Researcher: How can a nanobody grip a site that mixes a strand's polar backbone with small hydrophobic patches and charged side chains? The target is a toxin-activating lysine-acyltransferase from Rhodobacterales.

Target sequence: MTSSDTPSQAQNPRFRAIRYATPEAALAQSVMLTLKAPAFANLRFGHWARILVGQVNRGQYLILLENDRPVGFGGWFLARERDAEAWLTEDRDIPVAPPEEADCAIVNAFLAPSREATQALRDAMLAEGRPYGTIYGKRVLADGRKRLVRLANSRRAR

Starting nanobody: QVQLQESGGGLVMTGGSLRLSCAVSGRTDSVAQTAWFRQAPGKEREFVSGMSSFGDSTYSADSVKDRFTISRDKTKNTVYLQMNSLKPEDTAVYYCAAANFIIVGGPFRESDFQYWGQGTQVTVSS

This is the structural model for those sequences.
């Protein structure tokens, strides 16, 4: 009796995270996704395009697929924590650090169309950022102030 | 424009070892990930092991991860599958596949891969 099992359940996930082989493909998809979000589409093109180019060239991004269709984008940069506070105060120049000097990762682009997509993208990005230390996001408070929000409680999930 | 050619298949005894090779040619700069799949007679093609072209991250199916190792020779554009402790249930046609994107964390489906080799037969006998 052969009913050899296949791992077919693992082969049909609703959500998948990917990165492209070439920066050109990644940029094309990143732009198309971010144009759908008012938080990105209303920024000056040069500003957010420069952010995307940086993330793509550093490989510090993910494209989220839902049923094989691109639906989300997440991007980060690596930094030293001391420089991240200055960045928020000045709201200028992203304080990118090389991997060997970084002690945190800062998520500065996050787009997902649903709660489920948000959770899937968040989980994938946390897995990518953990080797570099604490993972932060930026939150804009109701009064307009900005602060870092810890997205990962612990650097190590022992 | 990416071409894959497998080699190294054959007949081997239970407990034996075999190394498969996959020569990658053409537009190799567009390959982000390479993987091995296999298909036994009457069964669906299944993922065996995969490797990112960047950073050399590897992933393997649970059924083989203690016995099979994927690797590559960057200078020859060749990907290998080292198969140890072979069992009769490993008998299959083994396919090399390539994708133009990296799949982060898996799972790896055959529909994620755009380029395929013709396959090489591996037969494990008792």
């Amino acid at each position: 009796m052969t009913s050899s099992d296949t791992p077919s359940q693992a082969q049909n996930p609703r959500f998948r995270a990917i990165r492209y082989a070439t920066p050109e493909a990644a940029l094309a998809q990143s732009v198309m996704l971010t144009l759908k979000a008012p938080a990105f589409a209303n920024l000056r093109f040069g500003h957010w395009a420069r952010i995307l180019v940086g993330q793509v060239n550093r490989g510090q991004y993910l494209i989220l697929l839902e049923n094989d269709r691109p639906v989300g984008f997440g991007g980060w940069f690596l930094a030293r924590e001391r420089d991240a506070e200055a960045w928020l105060t000045e709201d200028r120049d992203i304080p990118v650090a090389p991997p060997e000097e970084a002690d945190c990762a800062i998520v500065n682009a996050f787009l997902a169309p649903s709660r489920e997509a948000t959770q899937a993208l968040r989980d994938a990005m946390l897995a990518e950022g953990r080797p570099y230390g604490t993972i932060y996001g930026k939150r804009v408070l109701a009064d307009g102030r900005k602060r870092l929000v810890r997205l990962a409680n612990s650097r190590r999930a022992r | 424009q990416v071409q894959l050619q497998e080699s190294g298949g054959g007949l081997v005894m239970t407990g034996g070892s075999l190394r498969l090779s996959c020569a990658v040619s053409g537009r190799t700069d567009s390959v982000a990930q390479t993987a091995w799949f296999r298909q036994a007679p009457g069964k669906e093609r299944e993922f065996v092991s995969g490797m990112s072209s960047f950073g050399d991250s590897t992933y393997s199916a649970d059924s083989v991860k203690d016995r099979f190792t994927i690797s590559r020779d960057k200078t020859k554009n060749t990907v290998y599958l080292q198969m140890n402790s072979l069992k009769p249930e490993d008998t299959a046609v083994y396919y090399c596949a390539a994708a133009n994107f990296i799949i982060v964390g898996g799972p790896f489906r055959e529909s994620d891969f755009q380029y395929w080799g013709q396959g090489t037969q591996v037969t494990v006998s008792s």

Modeller: The structures and binding effects here are all computed, not measured. Initially, the binder's CDR3 loop pairs backbone to backbone with target Ala17, Arg19 and Ala21, while binder Asp112 forms a salt bridge with target Arg16. Numbering is sequential along each chain, with no antibody scheme.

Researcher: Consider Asp29→Val + Ile102→Tyr + Ile103→Trp + Asp112→Trp in the binder. Does it raise, lower or preserve predicted binding?

Modeller: Lowers it sharply, leaving no reliable pose. Ile102 pairs with target Arg19, so bulky rings there and next door may crowd the strand. Tryptophan also cannot supply Asp112's salt bridge.

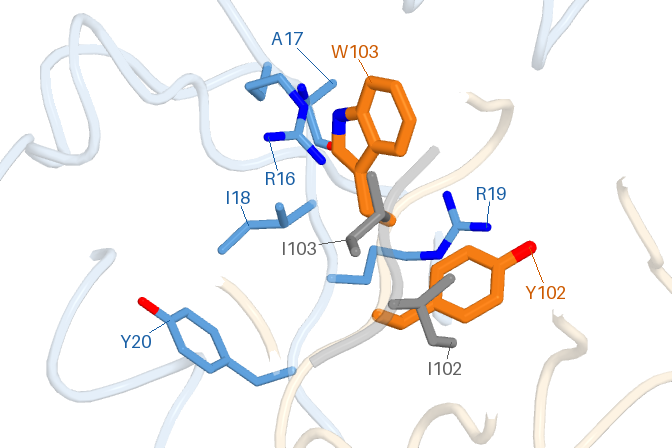
Ile102→Tyr and Ile103→Trp are overlaid on the starting pose beside target Arg16 to Tyr20, with old side chains gray, new ones orange and target residues blue. These views use one predicted model apiece and draw its polar contacts as dashes; the text goes by what most predictions agree on, which may be fewer bonds.

Researcher: Is predicted binding worse or better with Ile102→Leu + Ile103→Leu + Val104→Pro?

Modeller: Far worse, with no dependable placement. Val104 makes a backbone hydrogen bond with target Ala17. Proline lacks an amide hydrogen and could disrupt that pairing, though its effect isn't isolated.

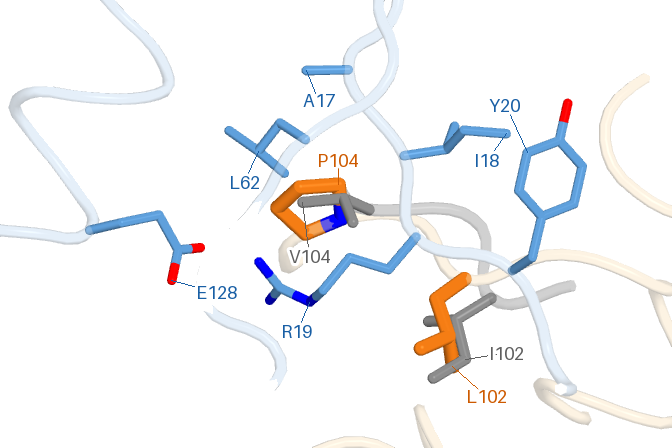
Val104→Pro and Ile102→Leu are shown near target Ala17, Arg19 and Leu62.

Researcher: Should I expect Asp29→Thr + Val31→Tyr + Ile103→Leu to leave binding intact, or change it?

Modeller: Expect a change for the worse. All three original residues only graze the target, and without a trustworthy new pose, contacts don't explain the loss.

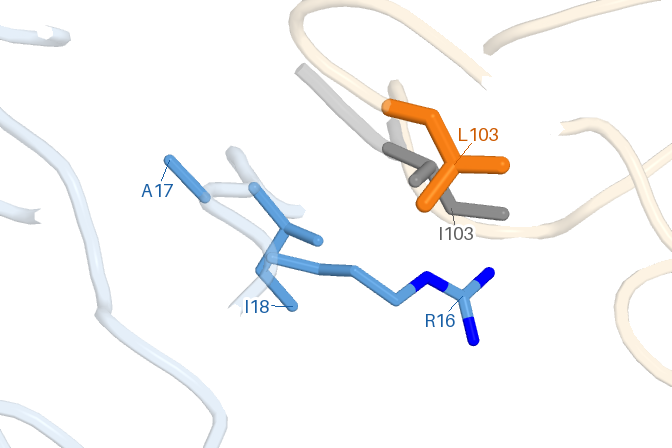
Ile103→Leu is shown beside target Arg16, Ala17 and Ile18.

Researcher: Is Asp29→His + Phe54→Tyr + Pro107→Ile + Asp112→Ser a predicted gain in affinity?

Modeller: No, a large loss, and the pose is uncertain. In the baseline, Phe54 rests against target Ala21 and Pro107 against target Ala10 and Pro13. Disturbing those contacts while removing Asp112's charge may be responsible.

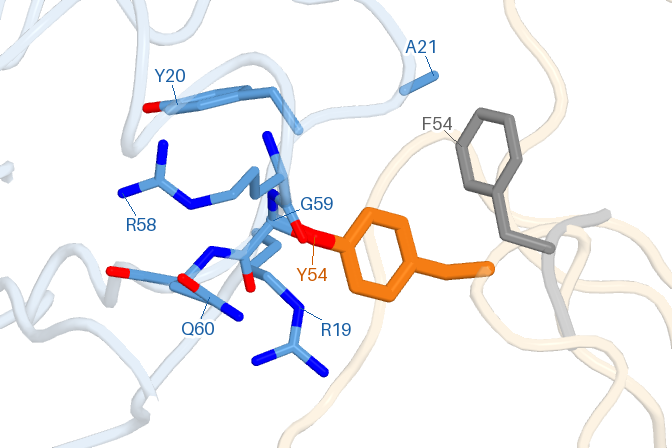
Phe54→Tyr is shown near target Tyr20 and Ala21.

Researcher: With Ser30→Ile + Asn100→Ser + Pro107→Leu, would you predict a stronger or weaker binder?

Modeller: Neither; it's comparable. Positions 100 and 107 lose hydrogen bonds to target Ala21 and Arg16, respectively. The pose moves and binder Ser111 gains one to target Asn12, perhaps compensating. The starting design remains the baseline.

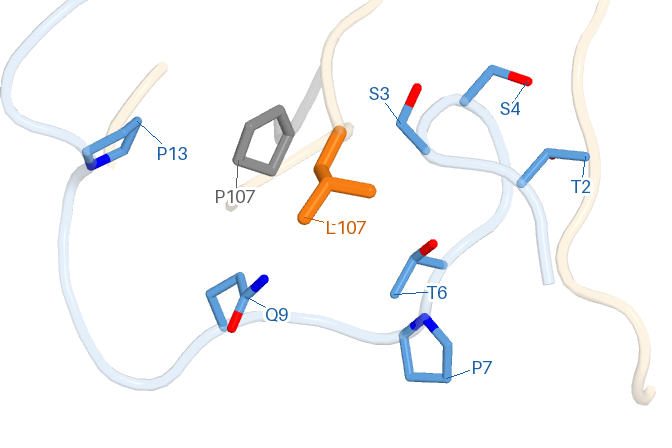
Pro107→Leu is shown with target Thr6, Pro7 and Pro13.

Researcher: Assuming Phe101→Arg + Val104→Ile + Gly105→Tyr were built, would it be expected to beat the baseline?

Modeller: Most likely, yes, and all three edits carry forward. Where glycine has no lasting contact, Tyr105 adds a backbone bond to target Ala17 and lies against the target helix at Ala120, Asp123 and Ala124. Ile104 now reaches target Arg19 and Glu128, while Arg101 retains contact with target Ile18 and Tyr20. Covering the helix as well as the strand plausibly helps.

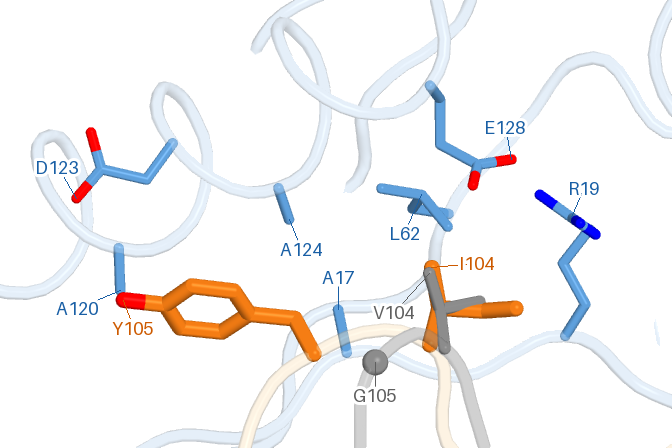
Val104→Ile and Gly105→Tyr are shown with target Ala17, Asp123, Ala124 and Glu128.

Researcher: Consider Arg101→Phe + Ile104→Val + Tyr105→Gly + Arg109→Leu. Does it raise, lower or preserve modelled binding?

Modeller: Lowers it. Undoing the previous edits removes Tyr105's backbone bond and helix contacts. Leu109 also trades a salt bridge with target Asp68 for contact with target Asn12 and Pro13, so the cost can't be assigned to one edit.

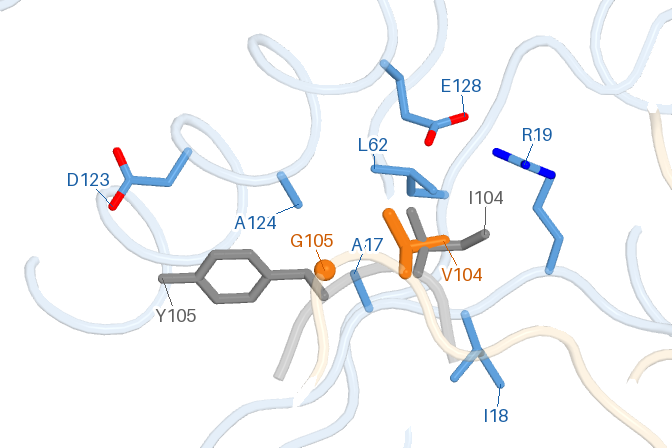
Ile104→Val and Tyr105→Gly are shown with target Ala17, Leu62 and Ala124.

Researcher: Is computed binding worse or better with Ile103→Val?

Modeller: Better, so Val103 joins the baseline. Both side chains merely brush target Arg16, Ala17 and Ile18, and binder Tyr105 loses contact with target Ala120. The contacts don't explain the gain, though a smaller residue that still favors strands may fit more easily.

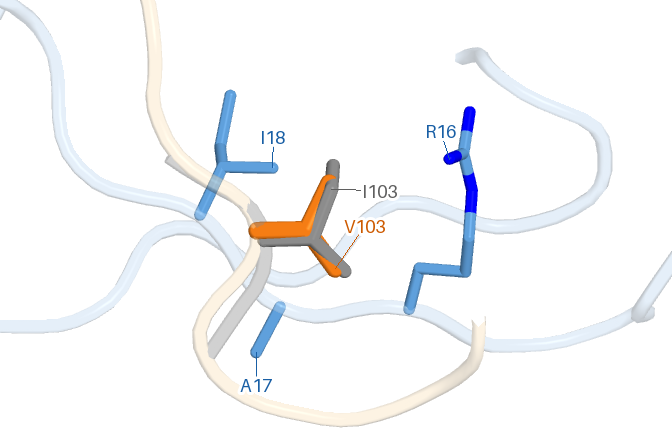
Ile103→Val is shown beside target Arg16, Ala17 and Ile18.

Researcher: Should I expect Ser57→Asn + Arg101→Lys + Tyr105→Phe to leave binding intact, or change it?

Modeller: Expect it intact; the baseline stays. Position 57 has no persistent contact, and Lys101 still meets target Ile18 and Tyr20. Phe105 keeps the backbone bond and touches target Asp123, Ala124 and Ala127, suggesting that the hydroxyl is dispensable in this combination.

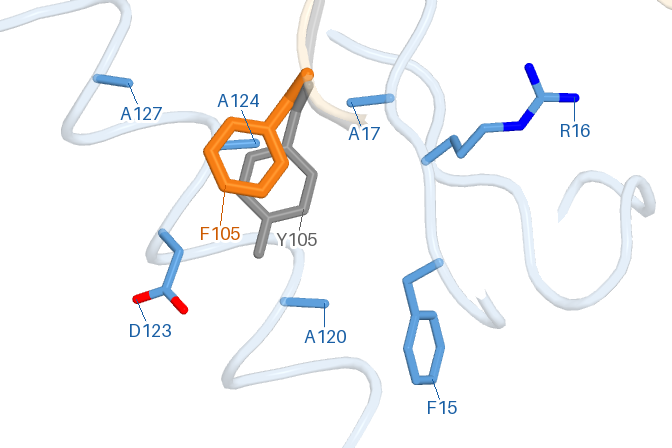
Tyr105→Phe is shown with target Ala17, Asp123, Ala124 and Ala127.

Researcher: Is Thr58→Leu + Val103→Ile + Tyr105→Phe a predicted gain in affinity?

Modeller: No, predicted affinity falls steeply. Position 58 makes no steady contact either way. This time Phe105 loses target Asp123, and binder Ile102 stops nestling against target Arg19. Reversing the favorable edit at 103 probably contributes, but may not explain the whole drop.

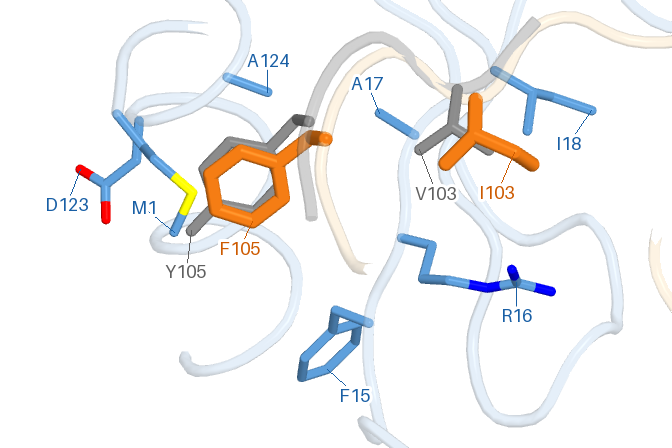
Tyr105→Phe and Val103→Ile are shown near target Ala17, Ile18 and Ala124.

Researcher: With Phe54→Met + Tyr105→Val + Pro107→Met, would you predict a stronger or weaker binder?

Modeller: Weaker. Met54 only skims target Ala21, Val105 no longer reaches target Asp123, and Met107 leaves target Pro13 for target residues 9 to 11. The backbone bonds at 105 and 107 survive, suggesting that the lost rings fit these surfaces better.

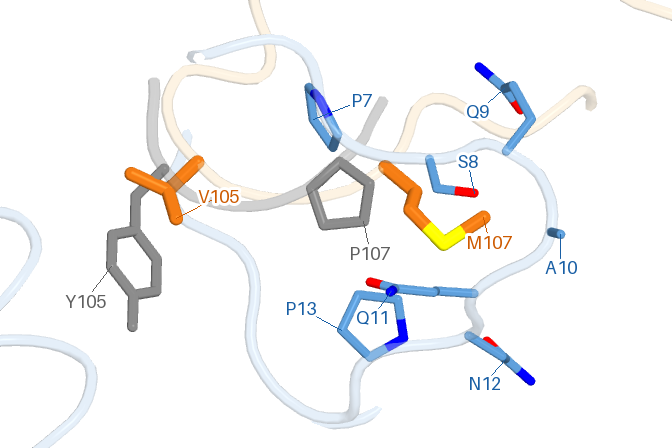
Pro107→Met and Tyr105→Val are shown with target Pro7 through Pro13.

Researcher: Assuming the Val31→Ile variant were built, would it be expected to beat the baseline?

Modeller: Probably not; they're predicted to be even, so the edit isn't kept. The pose adjusts, but either side chain hardly reaches target Ala21.

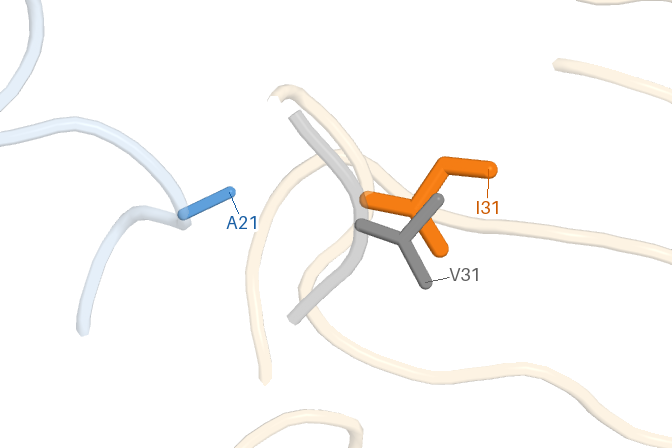
Val31→Ile is shown beside target Ala21.

Researcher: Consider Ile104→Leu + Arg109→Pro + Asp112→Tyr. Does it raise, lower or preserve predicted binding?

Modeller: Lowers it greatly, with no credible pose. The edits remove Arg109's hydrogen bond to target Asn12 and Asp112's salt bridge, and reshape the side chain facing target Ile18 and Leu62. Any of these could matter.

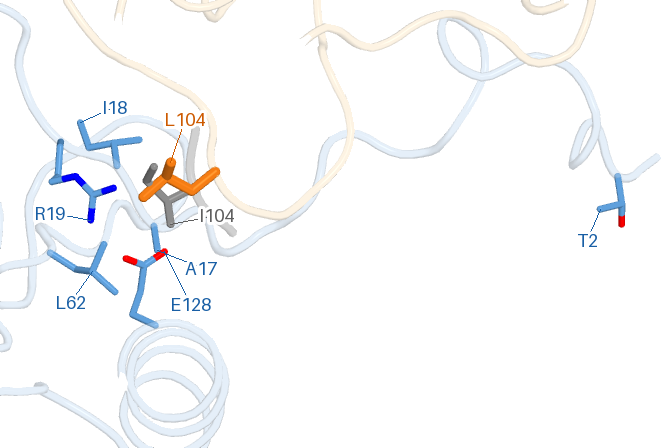
Ile104→Leu is shown with target Ile18, Arg19, Leu62 and Glu128.

Researcher: Is modelled binding worse or better with Ser30→Ile + Ala32→Gly + Ile102→Val + Phe108→Pro?

Modeller: Better, and all four enter the baseline. The binder repositions, Ile30 settles against target Thr22, and binder Ser111 hydrogen-bonds to target Asp68. These gains may outweigh reduced contact from positions 32, 102 and 108 with target Ala21, Arg19 and Pro7, respectively. Val102 keeps its backbone bond.

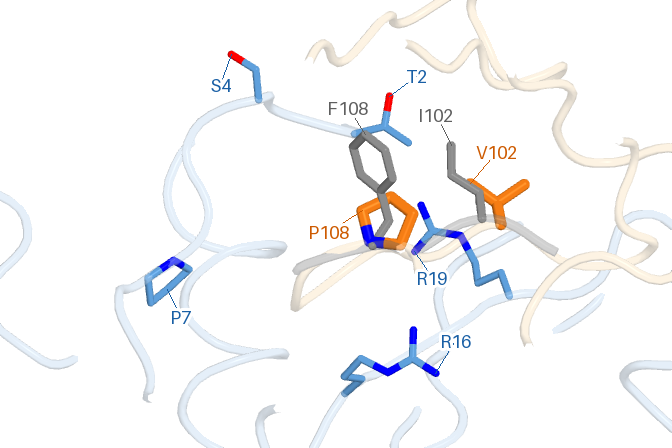
Ile102→Val and Phe108→Pro are shown with target Pro7, Arg16 and Arg19.

Researcher: Should I expect Val31→Ile + Arg101→His + Arg109→Leu to leave binding intact, or change it?

Modeller: Expect a change for the better, and these edits are kept. Leu109 gives up the salt bridge to target Asp68 and a hydrogen bond to target Pro13, but lies against target Asn12 and Arg16 without a positive charge, possibly relieving repulsion. His101 keeps target Ile18 and Tyr20, Ile31 stays peripheral, and binder Val102 gains packing against target Arg19. No single edit can take the credit.

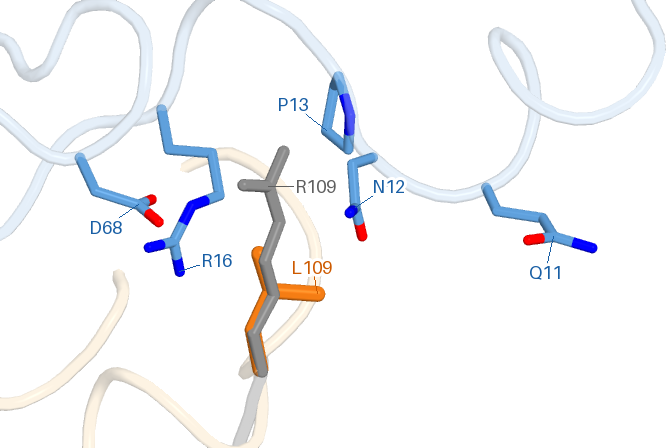
Arg109→Leu is shown with target Asn12, Pro13, Arg16 and Asp68.

Researcher: Which design is best overall?

Modeller: This last variant, predicted to bind far better than the start, with a confidently modelled interface.

Final sequence: QVQLQESGGGLVMTGGSLRLSCAVSGRTDIIGQTAWFRQAPGKEREFVSGMSSFGDSTYSADSVKDRFTISRDKTKNTVYLQMNSLKPEDTAVYYCAAANHVVIYGPPLESDFQYWGQGTQVTVSS

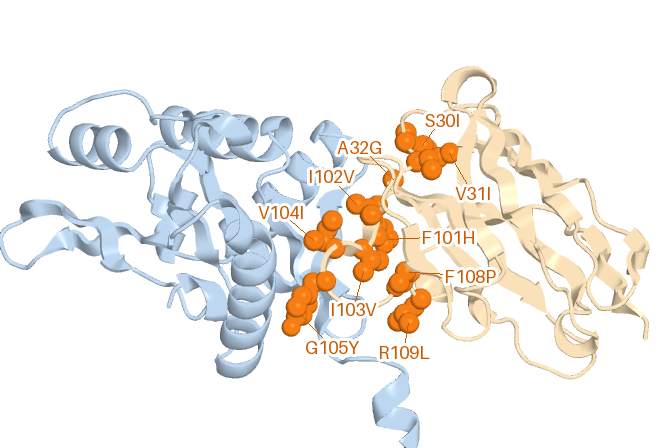
The final complex shows the target in pale blue and the binder in pale orange, with side chains that differ from the start as orange spheres.

Researcher: What does this target want from a binder?

Modeller: The predictions favor a CDR3 whose backbone, at 100, 102, 104 and 105, pairs with target Ala21, Arg19 and Ala17. They favor beta-branched side chains along it: valine at 102 and 103, and isoleucine at 104 toward target Leu62. Only Val103's benefit is isolated. An aromatic ring at 105 covers the target helix, while 101 accepts several side chains against target Ile18 and Tyr20.

Around target Arg16, the favored binder residues are Pro107, an uncharged Leu109 and an acidic Asp112, with Ser111 bonding to target Asp68. Hydrophobic binder Phe54 and Ile30 cover target Ala21 and Thr22. The predictions argue against proline or bulky rings at 102 to 104, shrinking 105, and removing the charge at 112, although each warning comes from variants with several edits.